Client: My target is a PRC-barrel domain protein from Methanosarcinaceae: MTKPEMLSAESIKKDPIKDSSGKEIGKFIDFMVDMEKNTIPYVIVSLNIREGYVGVPWEIFKKGDGHYFLPDVDNSKLMDAPGFPENEWPDVTIRDFEERVNEHFGTRAFGRKMT

My starting binder is this nanobody: QLQLVESGGGLVQAGGSLRLSCTASGFTYPMGWFRQGPGKEREFVASIGSKTGYAYYADSVKGRFTISRDNAKNTLYLQMNSLKSEDTAVYYCAATDPRGWYGYQSGRYYAYWGKGTRVTVSS

In silico complex, binder last:
Amino acid sequence: MTKPEMLSAESIKKDPIKDSSGKEIGKFIDFMVDMEKNTIPYVIVSLNIREGYVGVPWEIFKKGDGHYFLPDVDNSKLMDAPGFPENEWPDVTIRDFEERVNEHFGTRAFGRKMT
Amino acid sequence: QLQLVESGGGLVQAGGSLRLSCTASGFTYPMGWFRQGPGKEREFVASIGSKTGYAYYADSVKGRFTISRDNAKNTLYLQMNSLKSEDTAVYYCAATDPRGWYGYQSGRYYAYWGKGTRVTVSS
């Protein structure tokens, strides 16, 4: 069992998202909770390089001192991540959106029954 | 149904310039340009979002091509400078599905396509 580190979502949202050079590239908008697994599979962010909001897997963020960053994700990957308008959200709570996010970033194959 | 009509293709010498136009019956964003060279898969060239200054380019055309729009004419443009033989292709104007999730580069996000305009770059 790993040692837990507990942070409030409001605390996390105060910190900017930066690239590896320390440049701010976006901010957190919301954290999506999987009510069956009690996990946070992905988050909603805004990115300075594109309009609208974007889904990004929570697991690929790394925490720095006073910020978060995406060390292995370039601008091309972020530009093509599944997004939507700020003022007109589609239903992002369905599994299709999570699957699109995970497929795009090559993350989490576990939403399927394992046998 | 959104209709897109490209024009401005033709034969041009390497190093030359050409401006493509796409007249649209309406705009959805992102909109963009794709191309398909002989024997190749269709590939992303450039796209533009709804806000001024949000334009994105494939690495192979960055610095040489400029995407822009004229709202008064309902027209999307692709200015192609410093053309190379590798730029020879059919160029397609495309627009995203307003009902879905969108990205800027993958063709899977684009639901509306023009018939294309041919660009041939000779050496």

Where does it sit?

Consultant: Mainly against target residues I49 to E51 and S76 to P85, with binder W101 reaching toward target P90, I94 and F97. Numbering is sequential along each chain, without an antibody scheme. Every structure and binding effect here is computed rather than measured. Each variant is compared with the template, the best binder so far.

Client: Evaluate Y to W at position 56 with S to K at position 106. Y56 touches target I49, R50 and M79, and the S106 backbone hydrogen-bonds to target D80.

Consultant: The pair probably underperforms the template by far. No reliable pose emerges. Either larger side chain might crowd the interface, but their effects can't be separated.

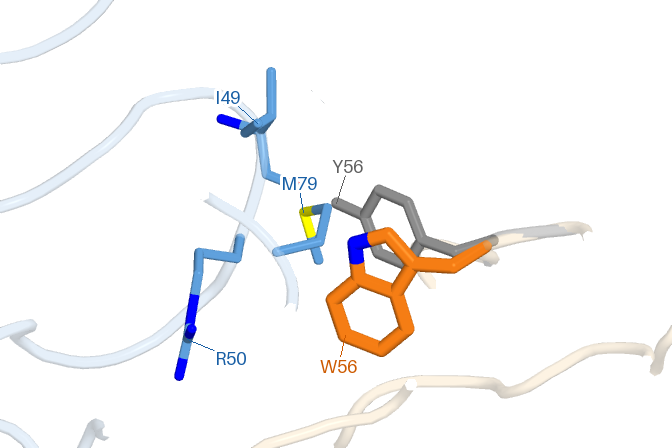
Y to W at position 56, laid onto the template's pose, with the old side chain gray, the new one orange and target I49, R50 and M79 blue. Here and below, any dashes link polar atoms that lie close in one sampled model; the description keeps to bonds found in a majority of the models.

Client: Is binding gained or reduced with Y to I at position 102 plus Q to Y at position 105? Y102 lies along target G83 to P85, and Q105 hydrogen-bonds to target S76 and D80.

Consultant: Greatly reduced, in the prediction. The binder can't be placed with confidence. Losing the ring at 102 may matter, though neither mutation is isolated.

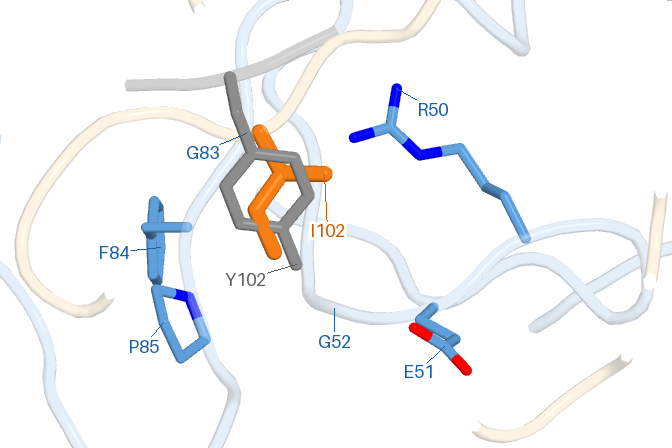
Y to I at position 102, with target R50, G83, F84 and P85.

Client: Where does Y to F at position 104 land? Y104 rests against target R50 and M79, with backbone bonds to M79 and D80.

Consultant: Far below the template in predicted binding. Only a hydroxyl is removed, and there is no trustworthy pose to explain the loss.

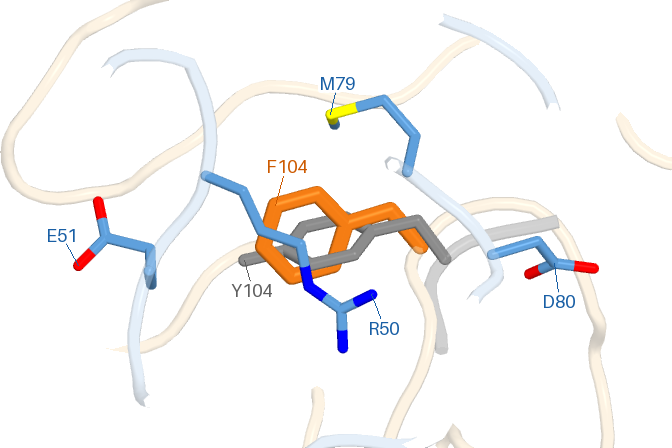
Y to F at position 104, with target R50, E51, M79 and D80.

Client: True or false: Q to I at position 105 changes binding very little. Q105 bonds to target S76 by its side chain and D80 by its backbone.

Consultant: False; predicted binding improves greatly, and this becomes the template. I105 keeps the backbone bond and packs against target S76 and D80, while binder Y56 trades target I49 for S76. A branched, nonpolar side chain probably fits this surface better than a flexible amide.

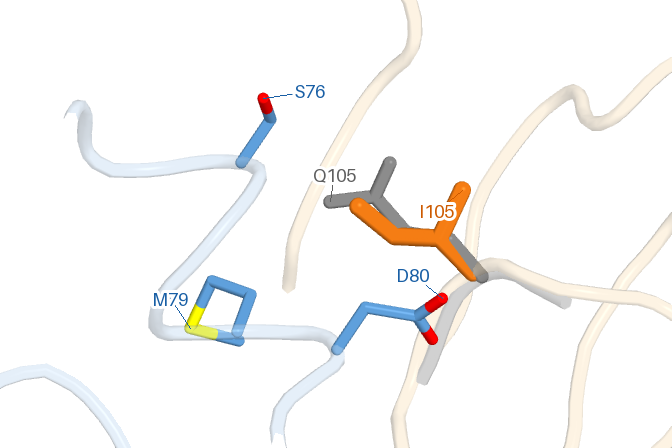
Q to I at position 105, with target S76, M79 and D80.

Client: Does G to V at position 49 compromise recognition? Binder G49 only grazes target E51.

Consultant: Yes, it is predicted to. Valine reaches target R50, E51 and M79, but binder S50 loses a hydrogen bond to E51, and binder Y54 leaves R50 and E51. The added bulk seems to displace useful neighbours.

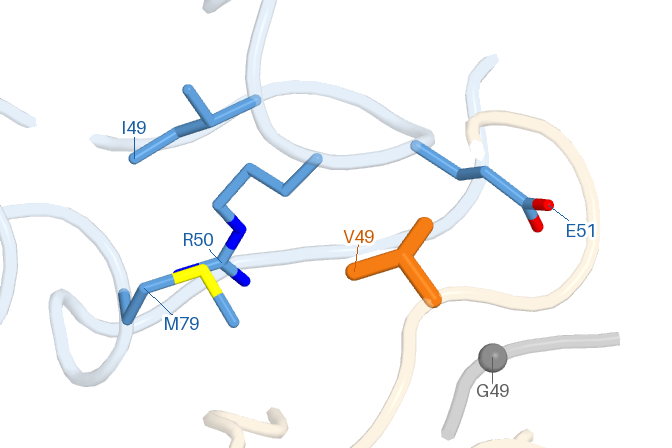
G to V at position 49, with target R50, E51 and M79.

Client: Evaluate Y to F at position 104 on the I105 template, where Y104 still contacts target R50, M79 and D80.

Consultant: It probably underperforms the template. F104 keeps those contacts and adds target E51, so the contacts don't explain the drop. The hydroxyl may suit these charged surroundings.

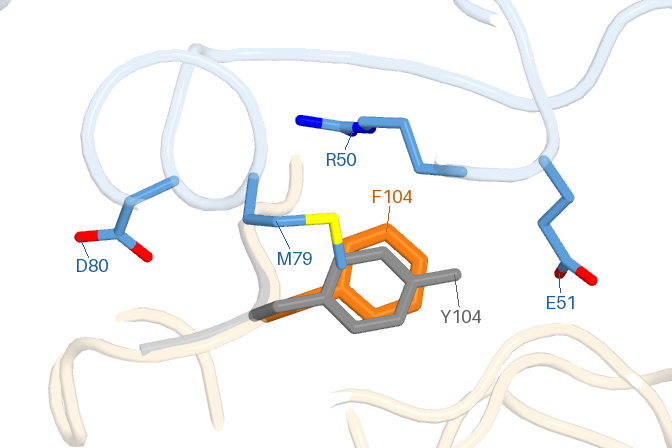
Y to F at position 104, beside target R50, E51, M79 and D80.

Client: Is binding gained or reduced with S to N at position 106? In this template, both serine's backbone and its hydroxyl bond to target D80.

Consultant: Reduced, as modelled. Only the backbone bond survives, suggesting that the short hydroxyl meets the carboxylate in a way the longer amide cannot.

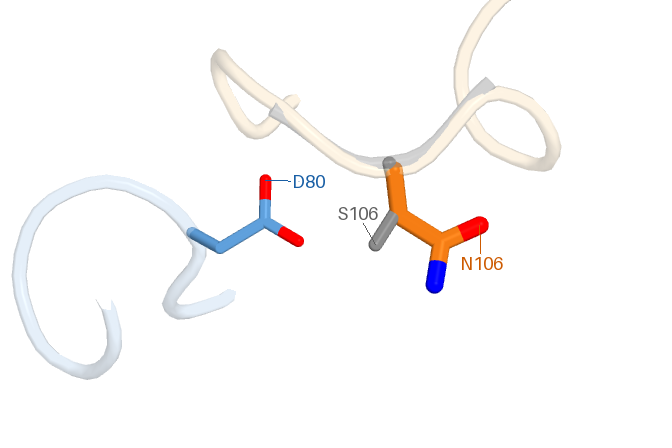
S to N at position 106, with target D80.

Client: Where does Y to V at position 104 land, given the ring's contacts with target R50 and M79?

Consultant: Far below the template, by prediction. Valine keeps M79 and the backbone bonds but loses R50, and binder W101's neighbourhood aside, binder Y109 loses its bond to target D80. Spanning R50 and M79 probably takes a ring.

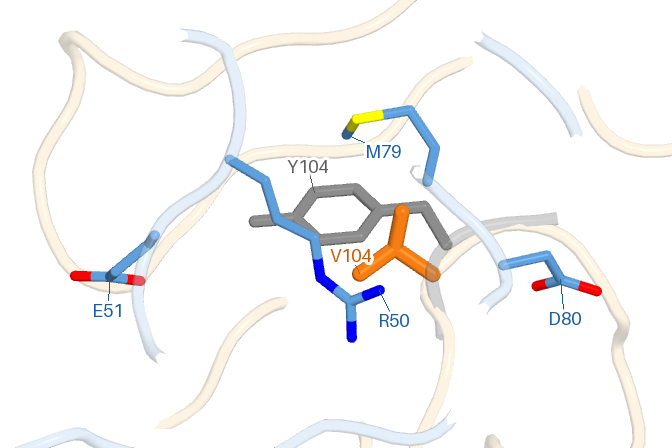
Y to V at position 104, with target R50, M79 and D80.

Client: True or false: Y to W at position 109 makes little difference. Y109 leans on target D80 and bonds to its backbone.

Consultant: False; computed binding improves, and W109 joins the template. It hydrogen-bonds to both the backbone and side chain of target D80 and packs against P82 and R100. The indole likely helps by combining a hydrogen-bond donor with a broader surface.

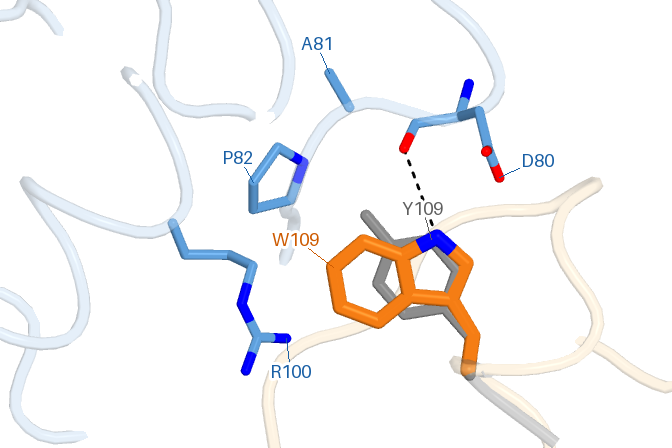
Y to W at position 109, with target D80, P82 and R100.

Client: Does I to S at position 105 with W to Y at position 109 compromise recognition? I105 now touches target S76, M79 and D80, and W109 touches target D80, P82 and R100.

Consultant: Yes, severely, in the prediction. Serine swaps packing for another bond to target D80, tyrosine gives up P82 and R100, and binder S106 loses its side-chain bond. Both mutations may contribute.

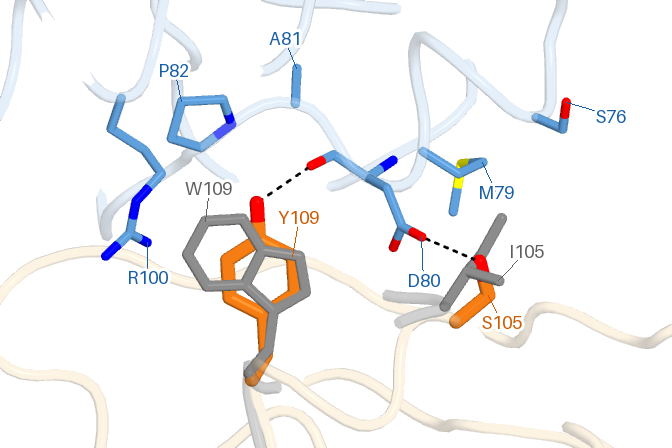
I to S at position 105 and W to Y at position 109, with target S76, D80, P82 and R100.

Client: Evaluate I to S at position 105 alone, replacing that same packing against target S76, M79 and D80.

Consultant: It probably underperforms the template, though less than the pair does. Serine again adds a bond to D80, which apparently can't repay the lost nonpolar contact.

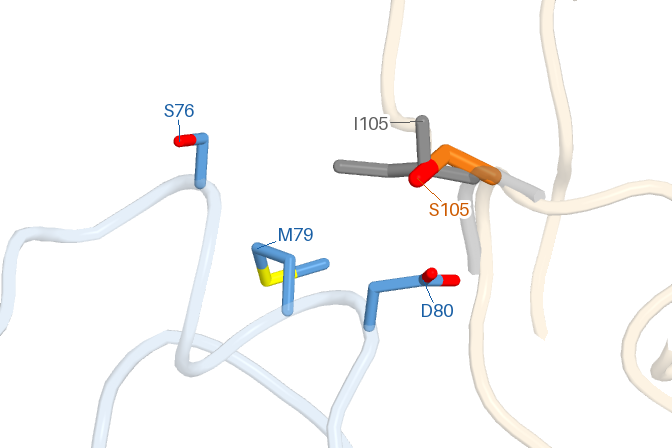
I to S at position 105, with target S76, M79 and D80.

Client: Is binding gained or reduced with K to Y at position 51 plus Y to Q at position 54? Binder K51's backbone bonds to target E51, and Y54 covers target I49 to E51.

Consultant: The prediction is reduced binding. Y51 adds packing against target E51, while Q54 bonds to the target backbone at N48 and R50 but packs only against I49. Losing the ring's coverage could be the cost, though either mutation may be responsible.

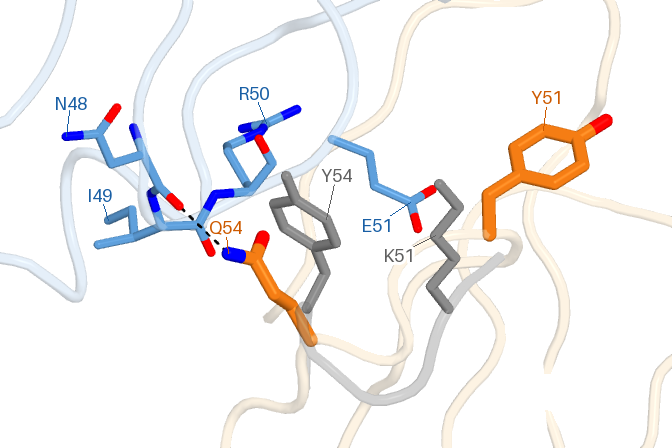
K to Y at position 51 and Y to Q at position 54, with target N48 to E51.

Client: Where does G to Q at position 107 land? G107 has no lasting contact with the target.

Consultant: On par in predicted binding, so the template keeps glycine. Glutamine finds no steady partner either, which probably explains the tolerance.

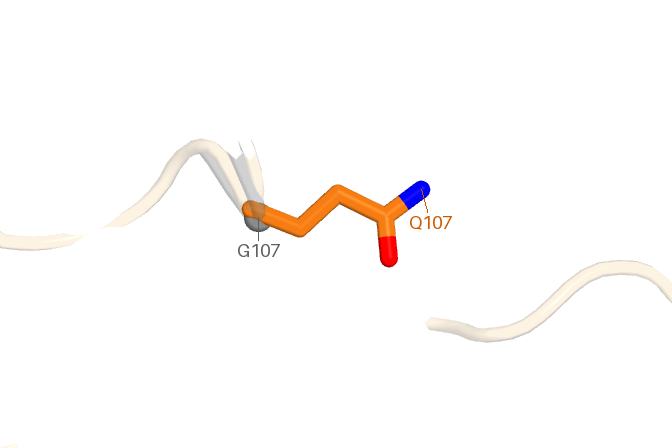
G to Q at position 107, with no target residue near enough to draw.

Client: True or false: Y to R at position 56 changes binding very little. Y56 sits against target S76 and M79.

Consultant: False; modelled binding deteriorates. Arginine keeps both contacts and bonds to S76, but binder I105 loses target M79. A charged chain may suit that methionine less well than tyrosine does.

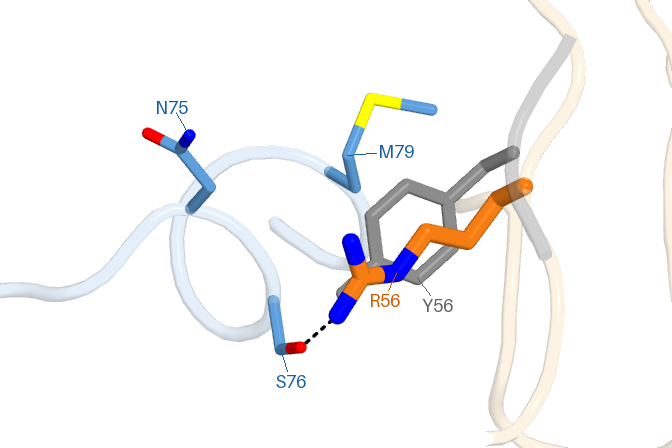
Y to R at position 56, with target N75, S76 and M79.

Client: Does G to D at position 103 with S to D at position 106 compromise recognition? G103 brushes target R50 and M79 to A81, and S106 bonds to target D80.

Consultant: Yes, the predicted loss is large, and no dependable pose remains. Carboxylates near target D80 may be repelled, though this pair can't apportion the blame.

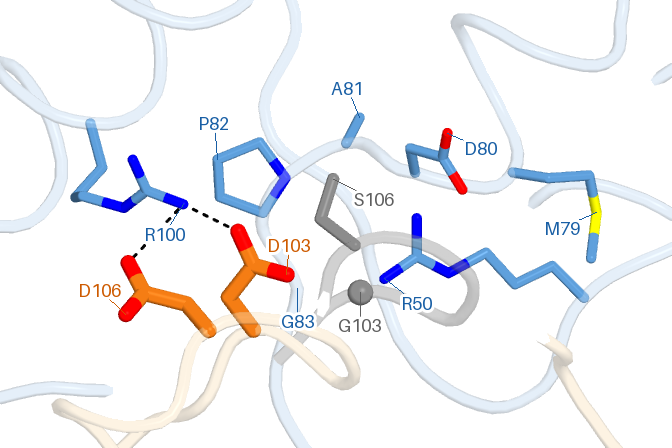
G to D at position 103 and S to D at position 106, with target R50, M79, D80 and A81.

Client: Evaluate Y to N at position 54 with G to A at position 103. Y54 lies over target I49 to E51, and G103 skims target R50 and M79 to A81.

Consultant: It probably falls far short of the template. N54 bonds to and packs against only target E51. A103 touches target D80, and binder Y104 loses its backbone bond there. Lost coverage and a nudged loop are both plausible causes.

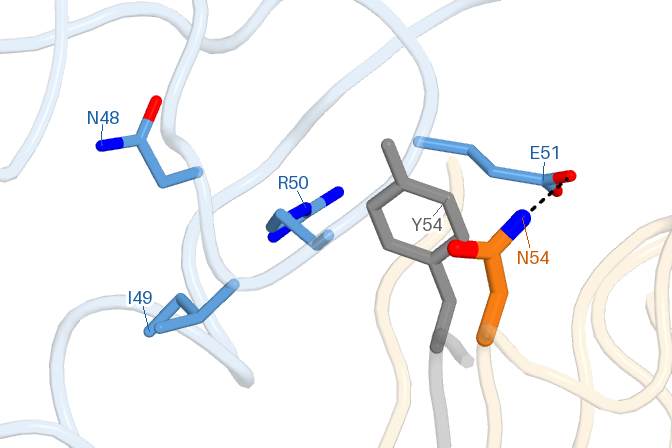
Y to N at position 54, with target N48 to E51.

Client: Is binding gained or reduced with G to D at position 103 alone, where glycine lightly touches target D80 and its neighbours?

Consultant: Sharply reduced, as computed, with no convincing pose. This mutation is enough by itself, perhaps through bulk, charge or backbone strain.

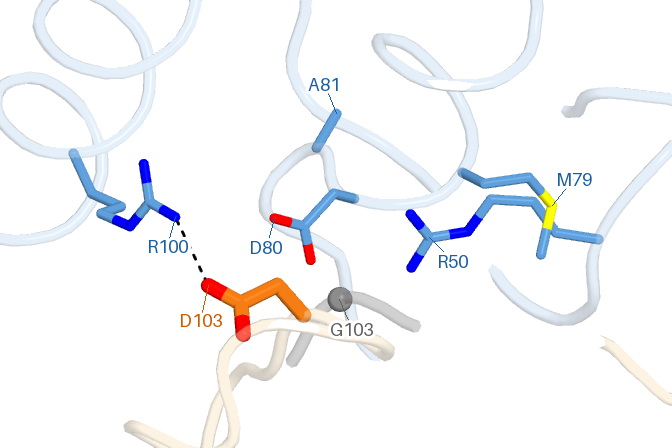
G to D at position 103, with target R50, M79, D80 and A81.

Client: Where does G to L at position 103 land, with an uncharged side chain beside those same target residues?

Consultant: Far below the template in predicted binding, again without a settled pose. Charge alone therefore seems insufficient as an explanation. The position probably needs glycine's small size or backbone freedom.

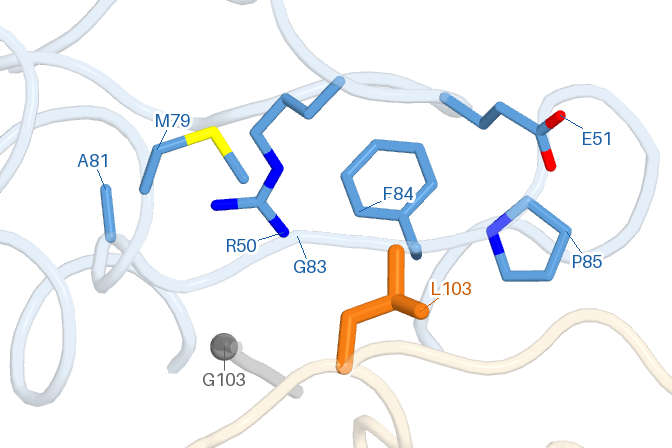
G to L at position 103, with target R50, M79, A81 and G83.

Client: True or false: Y to W at position 29 with P to V at position 30 changes little. Neither original residue holds a steady target contact.

Consultant: False; binding is expected to improve, and both mutations enter the template. W29 packs against target P85, while V30 has no regular partner. A ring against proline could help, as could a loop reshaped by valine, so neither gets sole credit.

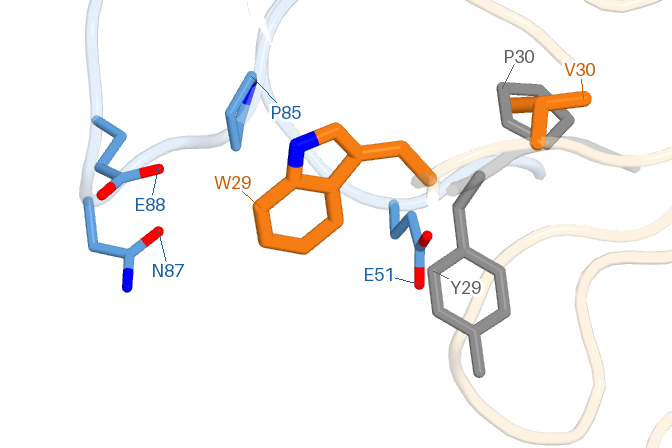
Y to W at position 29 and P to V at position 30, with target P85, N87 and E88.

Client: Which design ranks highest overall?

Consultant: The one carrying W29, V30, I105 and W109, predicted to bind far better than the start: QLQLVESGGGLVQAGGSLRLSCTASGFTWVMGWFRQGPGKEREFVASIGSKTGYAYYADSVKGRFTISRDNAKNTLYLQMNSLKSEDTAVYYCAATDPRGWYGYISGRWYAYWGKGTRVTVSS

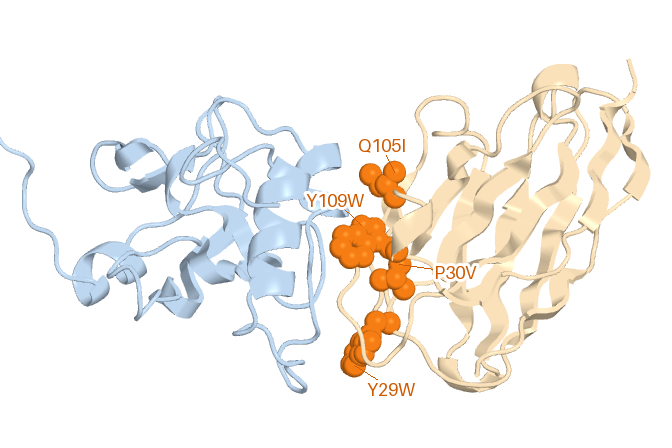
The final complex, with the target pale blue, the binder pale orange and the side chains that differ from the start as orange spheres.

Client: What does this target want from a binder?

Consultant: The predictions favor a binder loop that grips target D80 through the backbone at 104 to 106. They prefer glycine at 103, tyrosine at 104, nonpolar isoleucine at 105, serine's short hydroxyl at 106 and tryptophan at 109. Binder W101 covers the patch around target I94 and F97, and Y102 follows target G83 to P85, though neither is varied alone.

Elsewhere they favor glycine at 49, S50 bonding to target E51, tyrosines at 54 and 56, and W29 paired with V30, while 107 tolerates glutamine. They argue against adding bulk at 49, 103 or 106, and against trading broad packing for an extra hydrogen bond.